Biochemist: This site on a SnoaL-like domain-containing protein from Flavobacteriaceae mixes greasy and aromatic side chains with hydroxyls and glutamate-rich loops. How can a minibinder cover the former without stranding the polar groups?

The target is: MGLKTKEIVEQFYQSNFYKDEDVLRSFLHPDVELSWYGTTGLRKLNLAGIAEISGQLAESYETLRAEIEKIVEDGENAAIHFTYHVTTIENPEEEMPLAHFIAIWETKDGKLFKGVQIGQLGEEIEDNPWS

The starting binder is: MKRKVKYIEIEVDGEKEKAQVVKYKNMYQIFLFKDELALERFTLYKDGELTVRSTEEINKEKYLKEVRKELIKLGILKEEQ

This is the structural model for those sequences.
């Protein structure tokens, strides 16, 4: 009796995976694939690639906190909208919102197995023409 | 209070890059839009020192020069005497 997919996804993003590779590996299926549609194009990451990104986050930020805006689930798939908040190594005393993401994860054997992710850096602009 | 940010564009070697300028209590940070994890950034300290953190081999001096220009346009830095 395992957790539902949305619970697994939620626990992962709220975990300290970026500081502890054993935590990261406890959430990721060995055959994990993440398709990250980012600013510079599509990056396809396996377990090793995700671990490398995780290590870079740990080197760059004092803290990384996922604020979950919404999470929805259908079967073995969950979609999550979240904002990363950071404190940087240069300024560990002030948290700031960094980037917004939507990801869809499929789980297999209680682990994150296939994901797609898109993200955007930035917050509300001062000259928002849509306000 | 929501934190609002300013956006700038820098050009280095003919390539334009967007960046987000964030004001903190005692410093500014400038996050390059190279990726959504902002691993490429600049920090402007209260004493006027501007540093760069990068995971890539970039021409740090050219980037620092262009970022400094944009911060002057925004009124965040003053022109050097």
């Amino acid at each position: 009796m395992g957790l539902k997919t949305k619970e697994i996804v939620e626990q992962f993003y709220q975990s300290n995976f970026y500081k502890d590779e054993d935590v990261l590996r406890s959430f990721l299926h060995p055959d994990v694939e993440l398709s990250w549609y980012g600013t510079t194009g599509l990056r396809k990451l396996n377990l090793a690639g995700i671990a490398e990104i995780s290590g870079q986050l740990a080197e760059s930020y004092e803290t990384l906190r996922a604020e979950i805006e919404k999470i929805v689930e259908d079967g073995e798939n969950a979609a999550i909208h979240f904002t990363y908040h950071v404190t940087t190594i240069e300024n560990p005393e002030e948290e700031m919102p960094l980037a917004h993401f939507i990801a869809i994860w499929e789980t297999k054997d209680g682990k994150l197995f296939k994901g797609v992710q898109i993200g955007q850096l930035g917050e509300e602009i001062e000259d928002n023409p849509w306000s | 209070m929501k934190r609002k940010v300013k956006y700038i564009e820098i050009e280095v070697d003919g390539e334009k890059e967007k960046a987000q300028v964030v004001k903190y209590k005692n410093m500014y940070q400038i996050f390059l839009f190279k990726d959504e994890l902002a691993l490429e950034r600049f920090t402007l300290y209260k004493d006027g020192e501007l540093t760069v953190r990068s995971t890539e081999e970039i021409n740090k001096e050219k980037y620092l020069k262009e970022v400094r220009k944009e911060l002057i346009k925004l009124g965040i830095l003053k022109e050097e005497q």

Structural biologist: Every structure and binding effect we discuss is predicted by computation, not measured. Each mutant is compared with the reference, the best design so far. Mutations are in the binder, and the residues they contact are the target's.

Biochemist: Take K to R at position 6 and F to W at position 33. These strand residues rest against target E126 and L121, respectively.

Structural biologist: The predicted effect is neutral, so the reference stays. Both replacements keep their partners, as might be expected when charge and aromatic character are conserved.

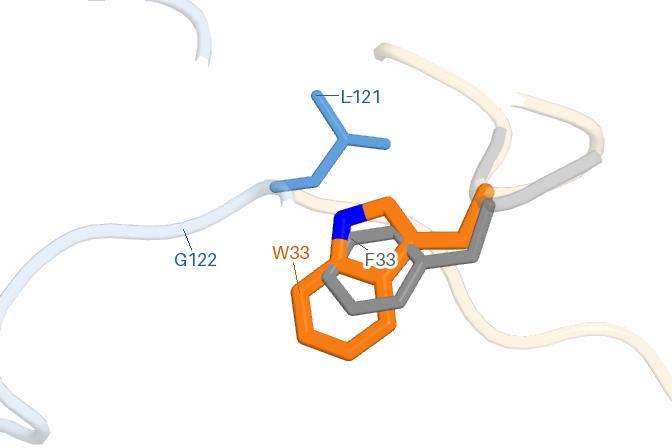
F to W at position 33 near target L121 and G122, with the old side chain gray, the new orange and target residues blue. Here and below, any dashes link polar atoms that lie close in one sampled model; some don't hold up in repeat predictions, and the text doesn't count them.

Biochemist: What about M to T at position 27 and E to R at position 36, both in loops? M27 touches target N91, while E36 nestles against G38, F101, G119 and Q120 and hydrogen-bonds to W36 and T39.

Structural biologist: This is predicted to destabilize the complex. T27 hydrogen-bonds to N91, but R36 only grazes target W36 and R43. Arginine probably cannot replace a carboxylate that accepts hydrogen bonds.

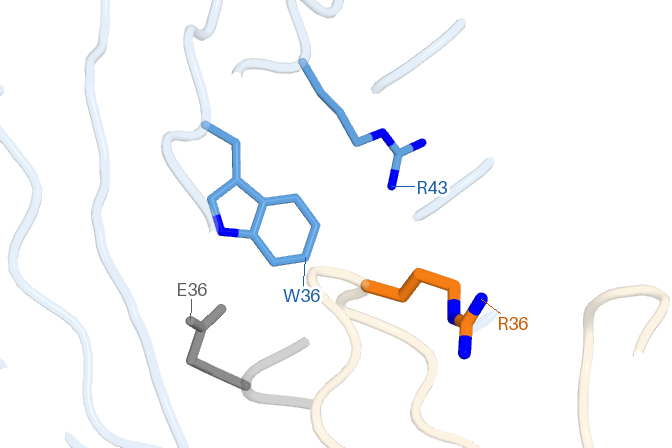
E to R at position 36 near target W36 and R43, with the old binder superimposed on the new pose.

Biochemist: And V to A at position 5 with A to F at position 38? Loop residue V5 contacts target E123; A38, on strand 4, touches L98 and makes a backbone hydrogen bond to Y61.

Structural biologist: The predicted effect is negative. F38 reaches the target helix at I53, Q56 and L57, but A5 loses E123 and nearby contacts rearrange. Either mutation could be responsible.

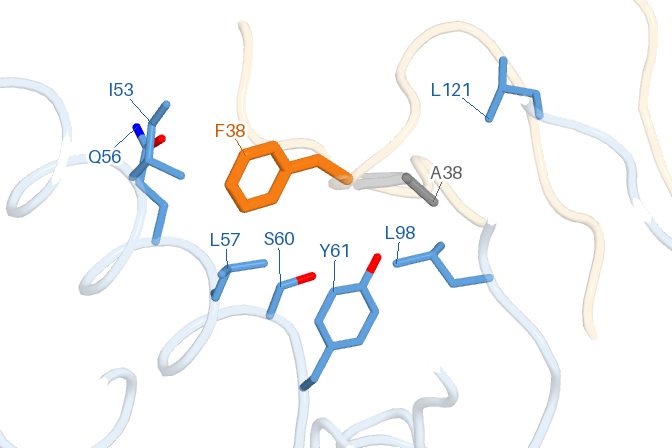
A to F at position 38, with target I53, Q56, L57, Y61 and L98.

Biochemist: Try A to L at position 38 and L to A at position 39. A38 has those L98 and Y61 contacts, and L39 leans on target Q56.

Structural biologist: The pair is predicted to stabilize the complex and becomes the reference. L38 lies against Q56 and L57, while A39 just brushes Y61. Moving the bulk along by one residue may present a better hydrophobic surface to the helix.

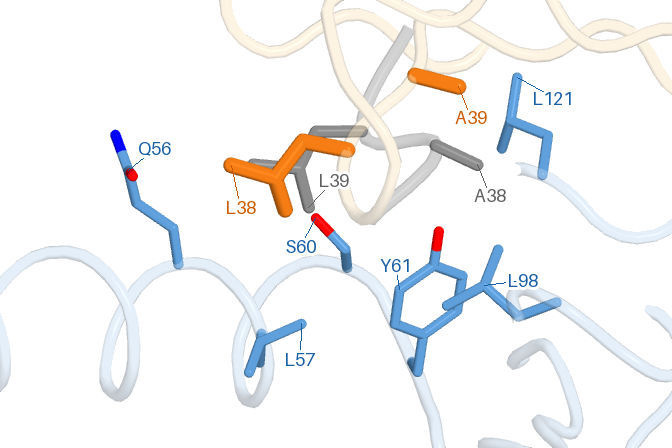
A to L at position 38 and L to A at position 39, with target Q56, L57 and Y61.

Biochemist: Next, F to L at position 31 and A to L at position 39? F31, on strand 3, covers target T88 and M96; A39 scarcely reaches Y61.

Structural biologist: Here the predicted effect is negative. L31 keeps M96 but loses T88, and L39 finds no lasting partner. Leucine may cover this patch less well than a broad ring.

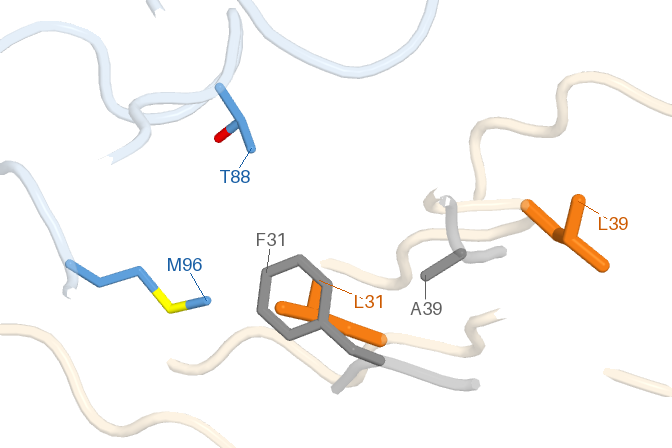
F to L at position 31 and A to L at position 39, with target T88 and M96.

Biochemist: What of E to W at position 36 and L to Y at position 38? E36 hydrogen-bonds to target W36 and T39, and L38 sits on Q56 and L57.

Structural biologist: Together they are predicted to destabilize the complex. The new tryptophan contacts target W36, G38, F101 and G119 without glutamate's hydrogen bonds, and Y38 moves to S60 and Y61. Bulk apparently does not make up for the lost interactions.

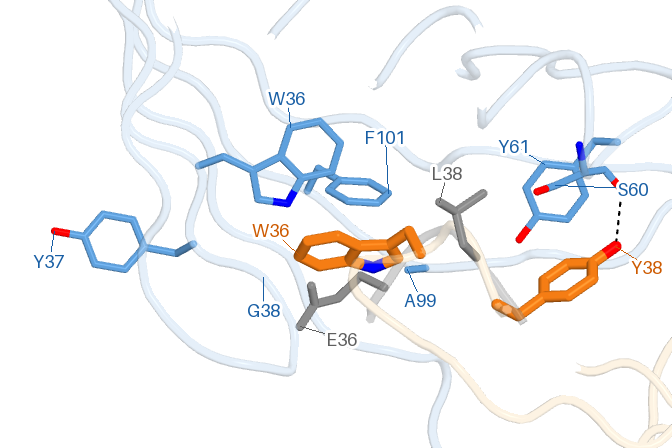
E to W at position 36 and L to Y at position 38, with target W36, G38, S60, Y61 and F101.

Biochemist: Consider Q to S at position 20 and K to T at position 25. Q20, on strand 2, skims target L121 through E123; the loop backbone at K25 hydrogen-bonds to E94.

Structural biologist: Predicted stability is essentially unchanged, as is the reference. S20 remains peripheral, and T25 keeps the backbone bond while adding another to E94. Such a bond may gain little where water competes.

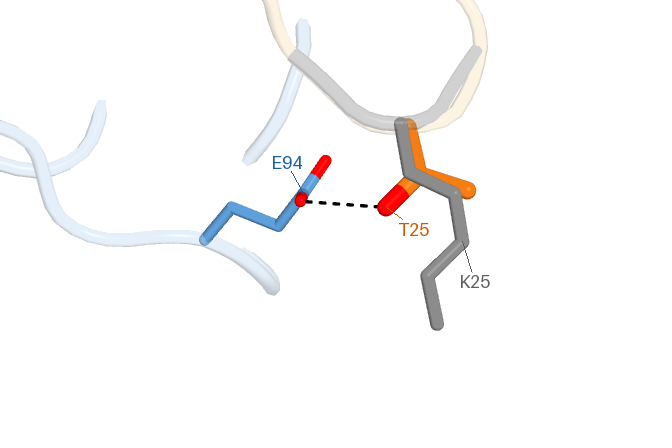
K to T at position 25, beside target E94.

Biochemist: How about R to Y at position 3 and L to E at position 37, both in loops? R3 lies along target M96, P97 and G122, hydrogen-bonding to the P97 and E124 backbones. L37 contacts W36, L57, Y84 and F101.

Structural biologist: The predicted effect is negative, and the binder shifts. Y3 hardly touches the target, while E37 forms a salt bridge with R43. That ion pair is probably poor compensation for leaving a hydrophobic pocket.

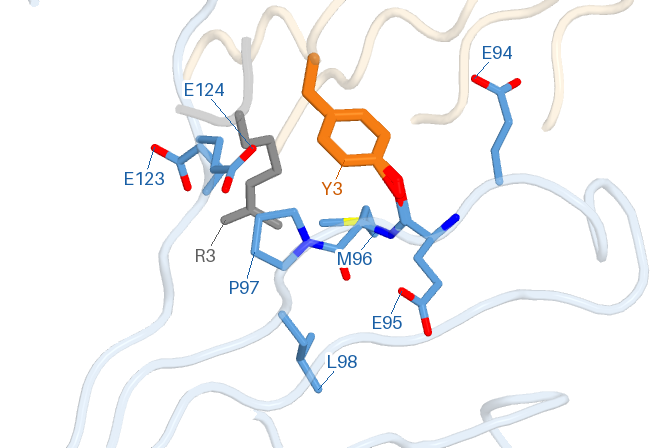
R to Y at position 3, with target M96, P97, E123 and E124.

Biochemist: And K to E at position 4 with Q to T at position 29? Loop residue K4 grazes target E124; Q29, on strand 3, rests on T88 and hydrogen-bonds to it and E90.

Structural biologist: They are predicted to destabilize the complex severely. T29 has no steady contact, and E4 brushes E126. Threonine is probably too short to replace glutamine, and an acid near target glutamates may add repulsion.

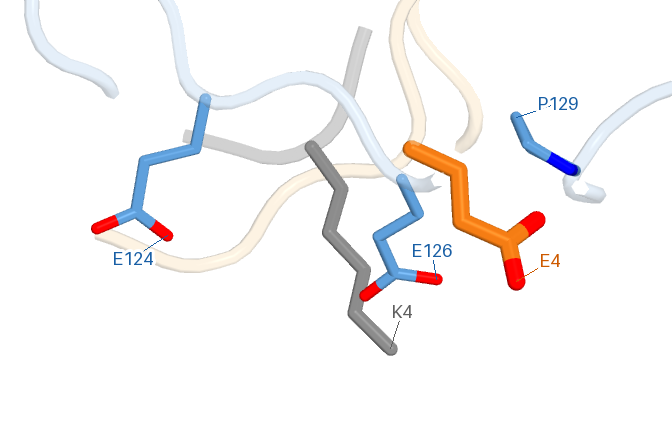
K to E at position 4, with target E124, E126 and P129.

Biochemist: Now D to Q at position 35 and R to Y at position 41? D35, on strand 3, touches target W36 and pairs with R43. R41, on strand 4, contacts T88, hydrogen-bonds to the S60 backbone and forms a salt bridge with E90.

Structural biologist: No real change is predicted, so the reference stands. Q35 touches W36 and R43 and hydrogen-bonds to T40 and G41. Y41 keeps T88 and hydrogen-bonds to S60, I89 and E90. Neutral polar contacts seem able to substitute for these salt bridges.

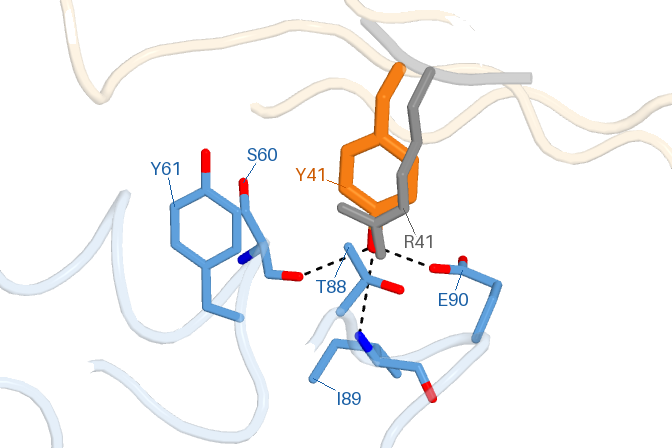
R to Y at position 41, with target S60, T88, I89 and E90.

Biochemist: Take F to W at position 31 and D to H at position 35. F31 covers target T88 and M96, and D35 meets W36 and R43.

Structural biologist: The predicted effect is positive, making this the reference. W31 spans Y61 and T88, while H35 stays on W36 without the salt bridge. The larger indole may better link target helix and sheet, though either mutation could supply the gain.

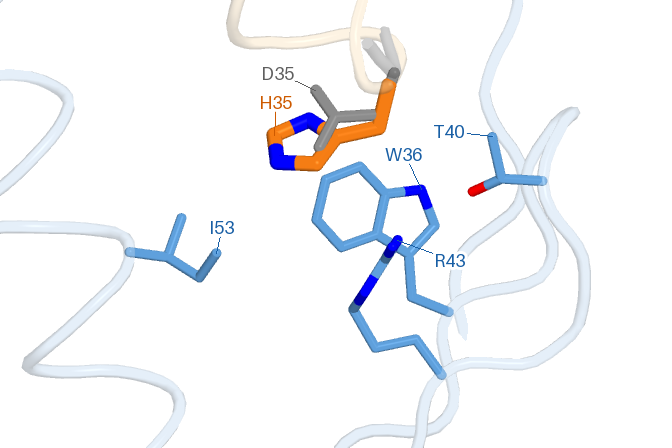
D to H at position 35, with target W36, T40, R43 and I53.

Biochemist: What about R to A at position 3 and F to P at position 33? R3 runs along target M96, P97 and G122 through E124; F33 covers L98 and L121.

Structural biologist: The predicted effect is strongly negative. A3 retains M96 and makes a backbone bond to E95, while P33 keeps only L121. Both offer less surface, and proline, lacking a backbone NH, may disturb the strand.

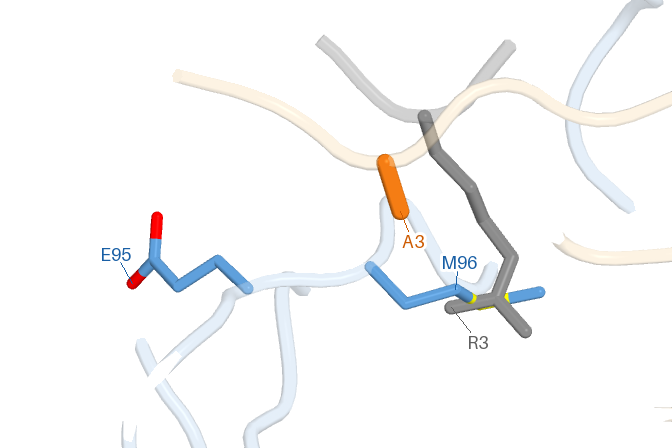
R to A at position 3 near target E95 and M96, with the old binder superimposed on the new pose.

Biochemist: Then W to F at position 31 and R to L at position 41? W31 touches target Y61 and T88; R41 engages S60, T88 and E90.

Structural biologist: This mutant is predicted to destabilize the complex. F31 keeps both partners and adds M96, but L41 holds only T88. Unlike tyrosine, leucine cannot hydrogen-bond through its side chain, a plausible cost alongside the smaller ring at 31.

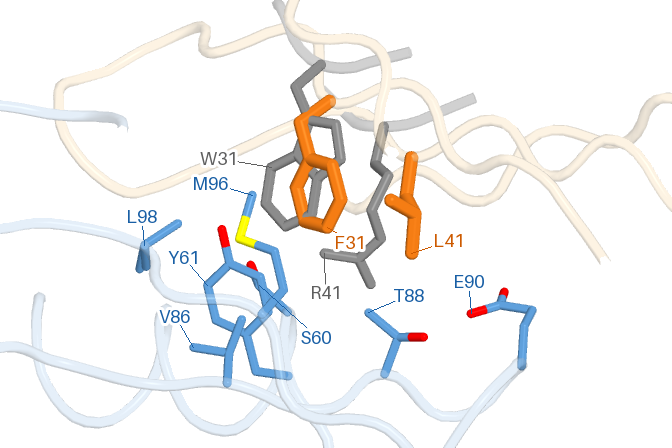
R to L at position 41 and W to F at position 31, with target S60, Y61, T88, E90 and M96.

Biochemist: And Q to V at position 29 with L to F at position 38? Q29 bonds to target T88 and E90, while L38 contacts Q56 and L57.

Structural biologist: A large destabilization is predicted, with the binder repositioned. V29 loses steady contact; F38 keeps its partners and adds S60. Missing hydrogen bonds are a likely cause, though the ring could also fit awkwardly.

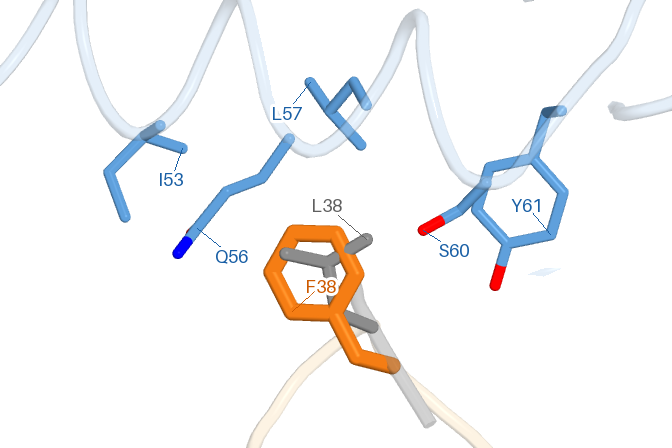
L to F at position 38, with target Q56, L57 and S60.

Biochemist: Consider E to K at position 9 and Q to I at position 29. E9, on strand 1, has no regular partner; Q29 has target T88 and E90.

Structural biologist: The predicted effect is negative. K9 merely skims W130, and I29 touches T88 without hydrogen bonding. As with threonine and valine, glutamine's reach and amide seem to be missed.

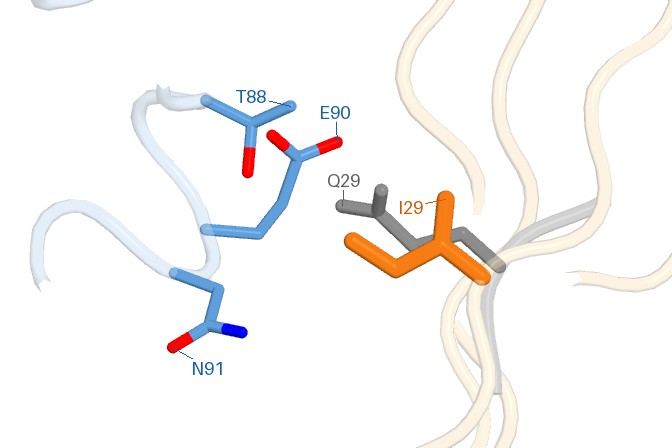
Q to I at position 29, with target T88, E90 and N91.

Biochemist: How about Y to R at position 7 and W to M at position 31? Y7, on strand 1, lies against target E123 and hydrogen-bonds to it; W31 spans Y61 and T88.

Structural biologist: These are predicted to destabilize the complex substantially. R7 bonds to the G122 backbone instead, and M31 only brushes Y61 and M96. Flexible chains probably replace these flat rings poorly.

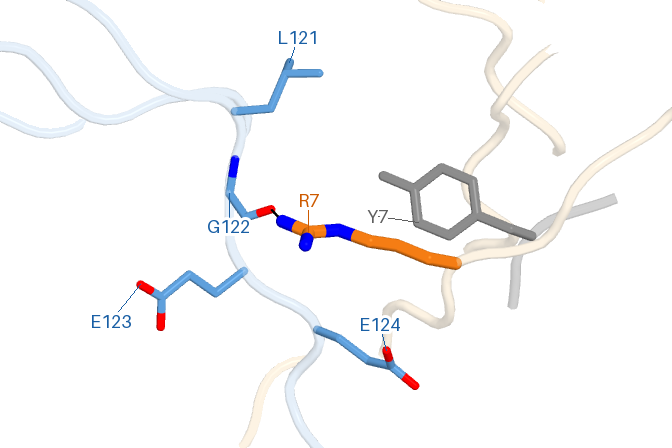
Y to R at position 7, with target L121, G122, E123 and E124.

Biochemist: What of E to R at position 36 and R to E at position 53? E36 bonds to target W36 and T39; R53, on strand 5, touches I89 and pairs with E90.

Structural biologist: The predicted effect is sharply negative, and the pose changes. R36 barely reaches L121, while E53 sits close to E90. Charge repulsion likely compounds the lost hydrogen bonds.

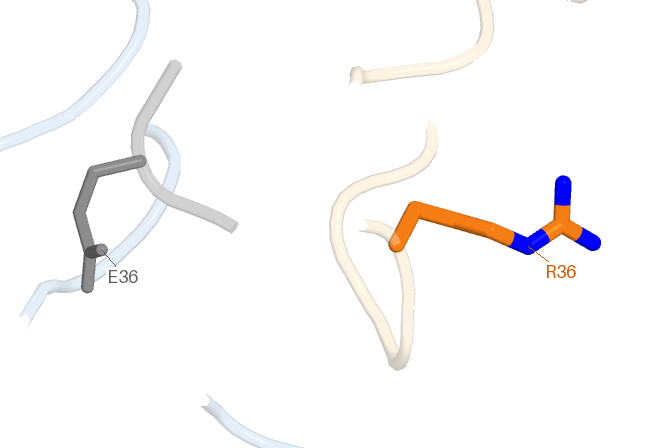
E to R at position 36, with the old binder superimposed on the new pose and no target residue near enough to draw.

Biochemist: Which design comes out best?

Structural biologist: The one carrying W31, H35, L38 and A39. Its complex is predicted to be far more stable than the starting one, with a confidently modelled interface.

Its sequence is: MKRKVKYIEIEVDGEKEKAQVVKYKNMYQIWLFKHELLAERFTLYKDGELTVRSTEEINKEKYLKEVRKELIKLGILKEEQ

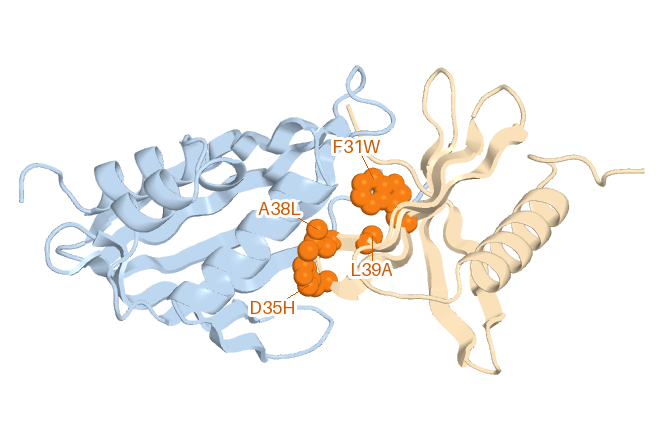
The final complex, with the target pale blue, the binder pale orange and side chains differing from the start as orange spheres.

Biochemist: So what does this target want?

Structural biologist: The mutations come in pairs, so individual preferences are inferences. The predictions favor hydrophobic packing from binder L37 among target W36, L57, Y84 and F101, and from L38 on the helix, with a small neighbor at 39. They favor aromatics at binder 31, preferably tryptophan over Y61 and T88, and at 33 over L121, with histidine at 35 against W36.

The favored polar anchors are binder E36 for target W36 and T39, Q29 for T88 and E90, and arginine or tyrosine at 41 for S60 and E90. Binder R3, Y7 and R53 hold the acidic loops. The predictions argue against replacing E36 or Q29, a charge at 37, aromatics at 38, nonaromatic residues at 31, proline at 33, and an acid facing target E90.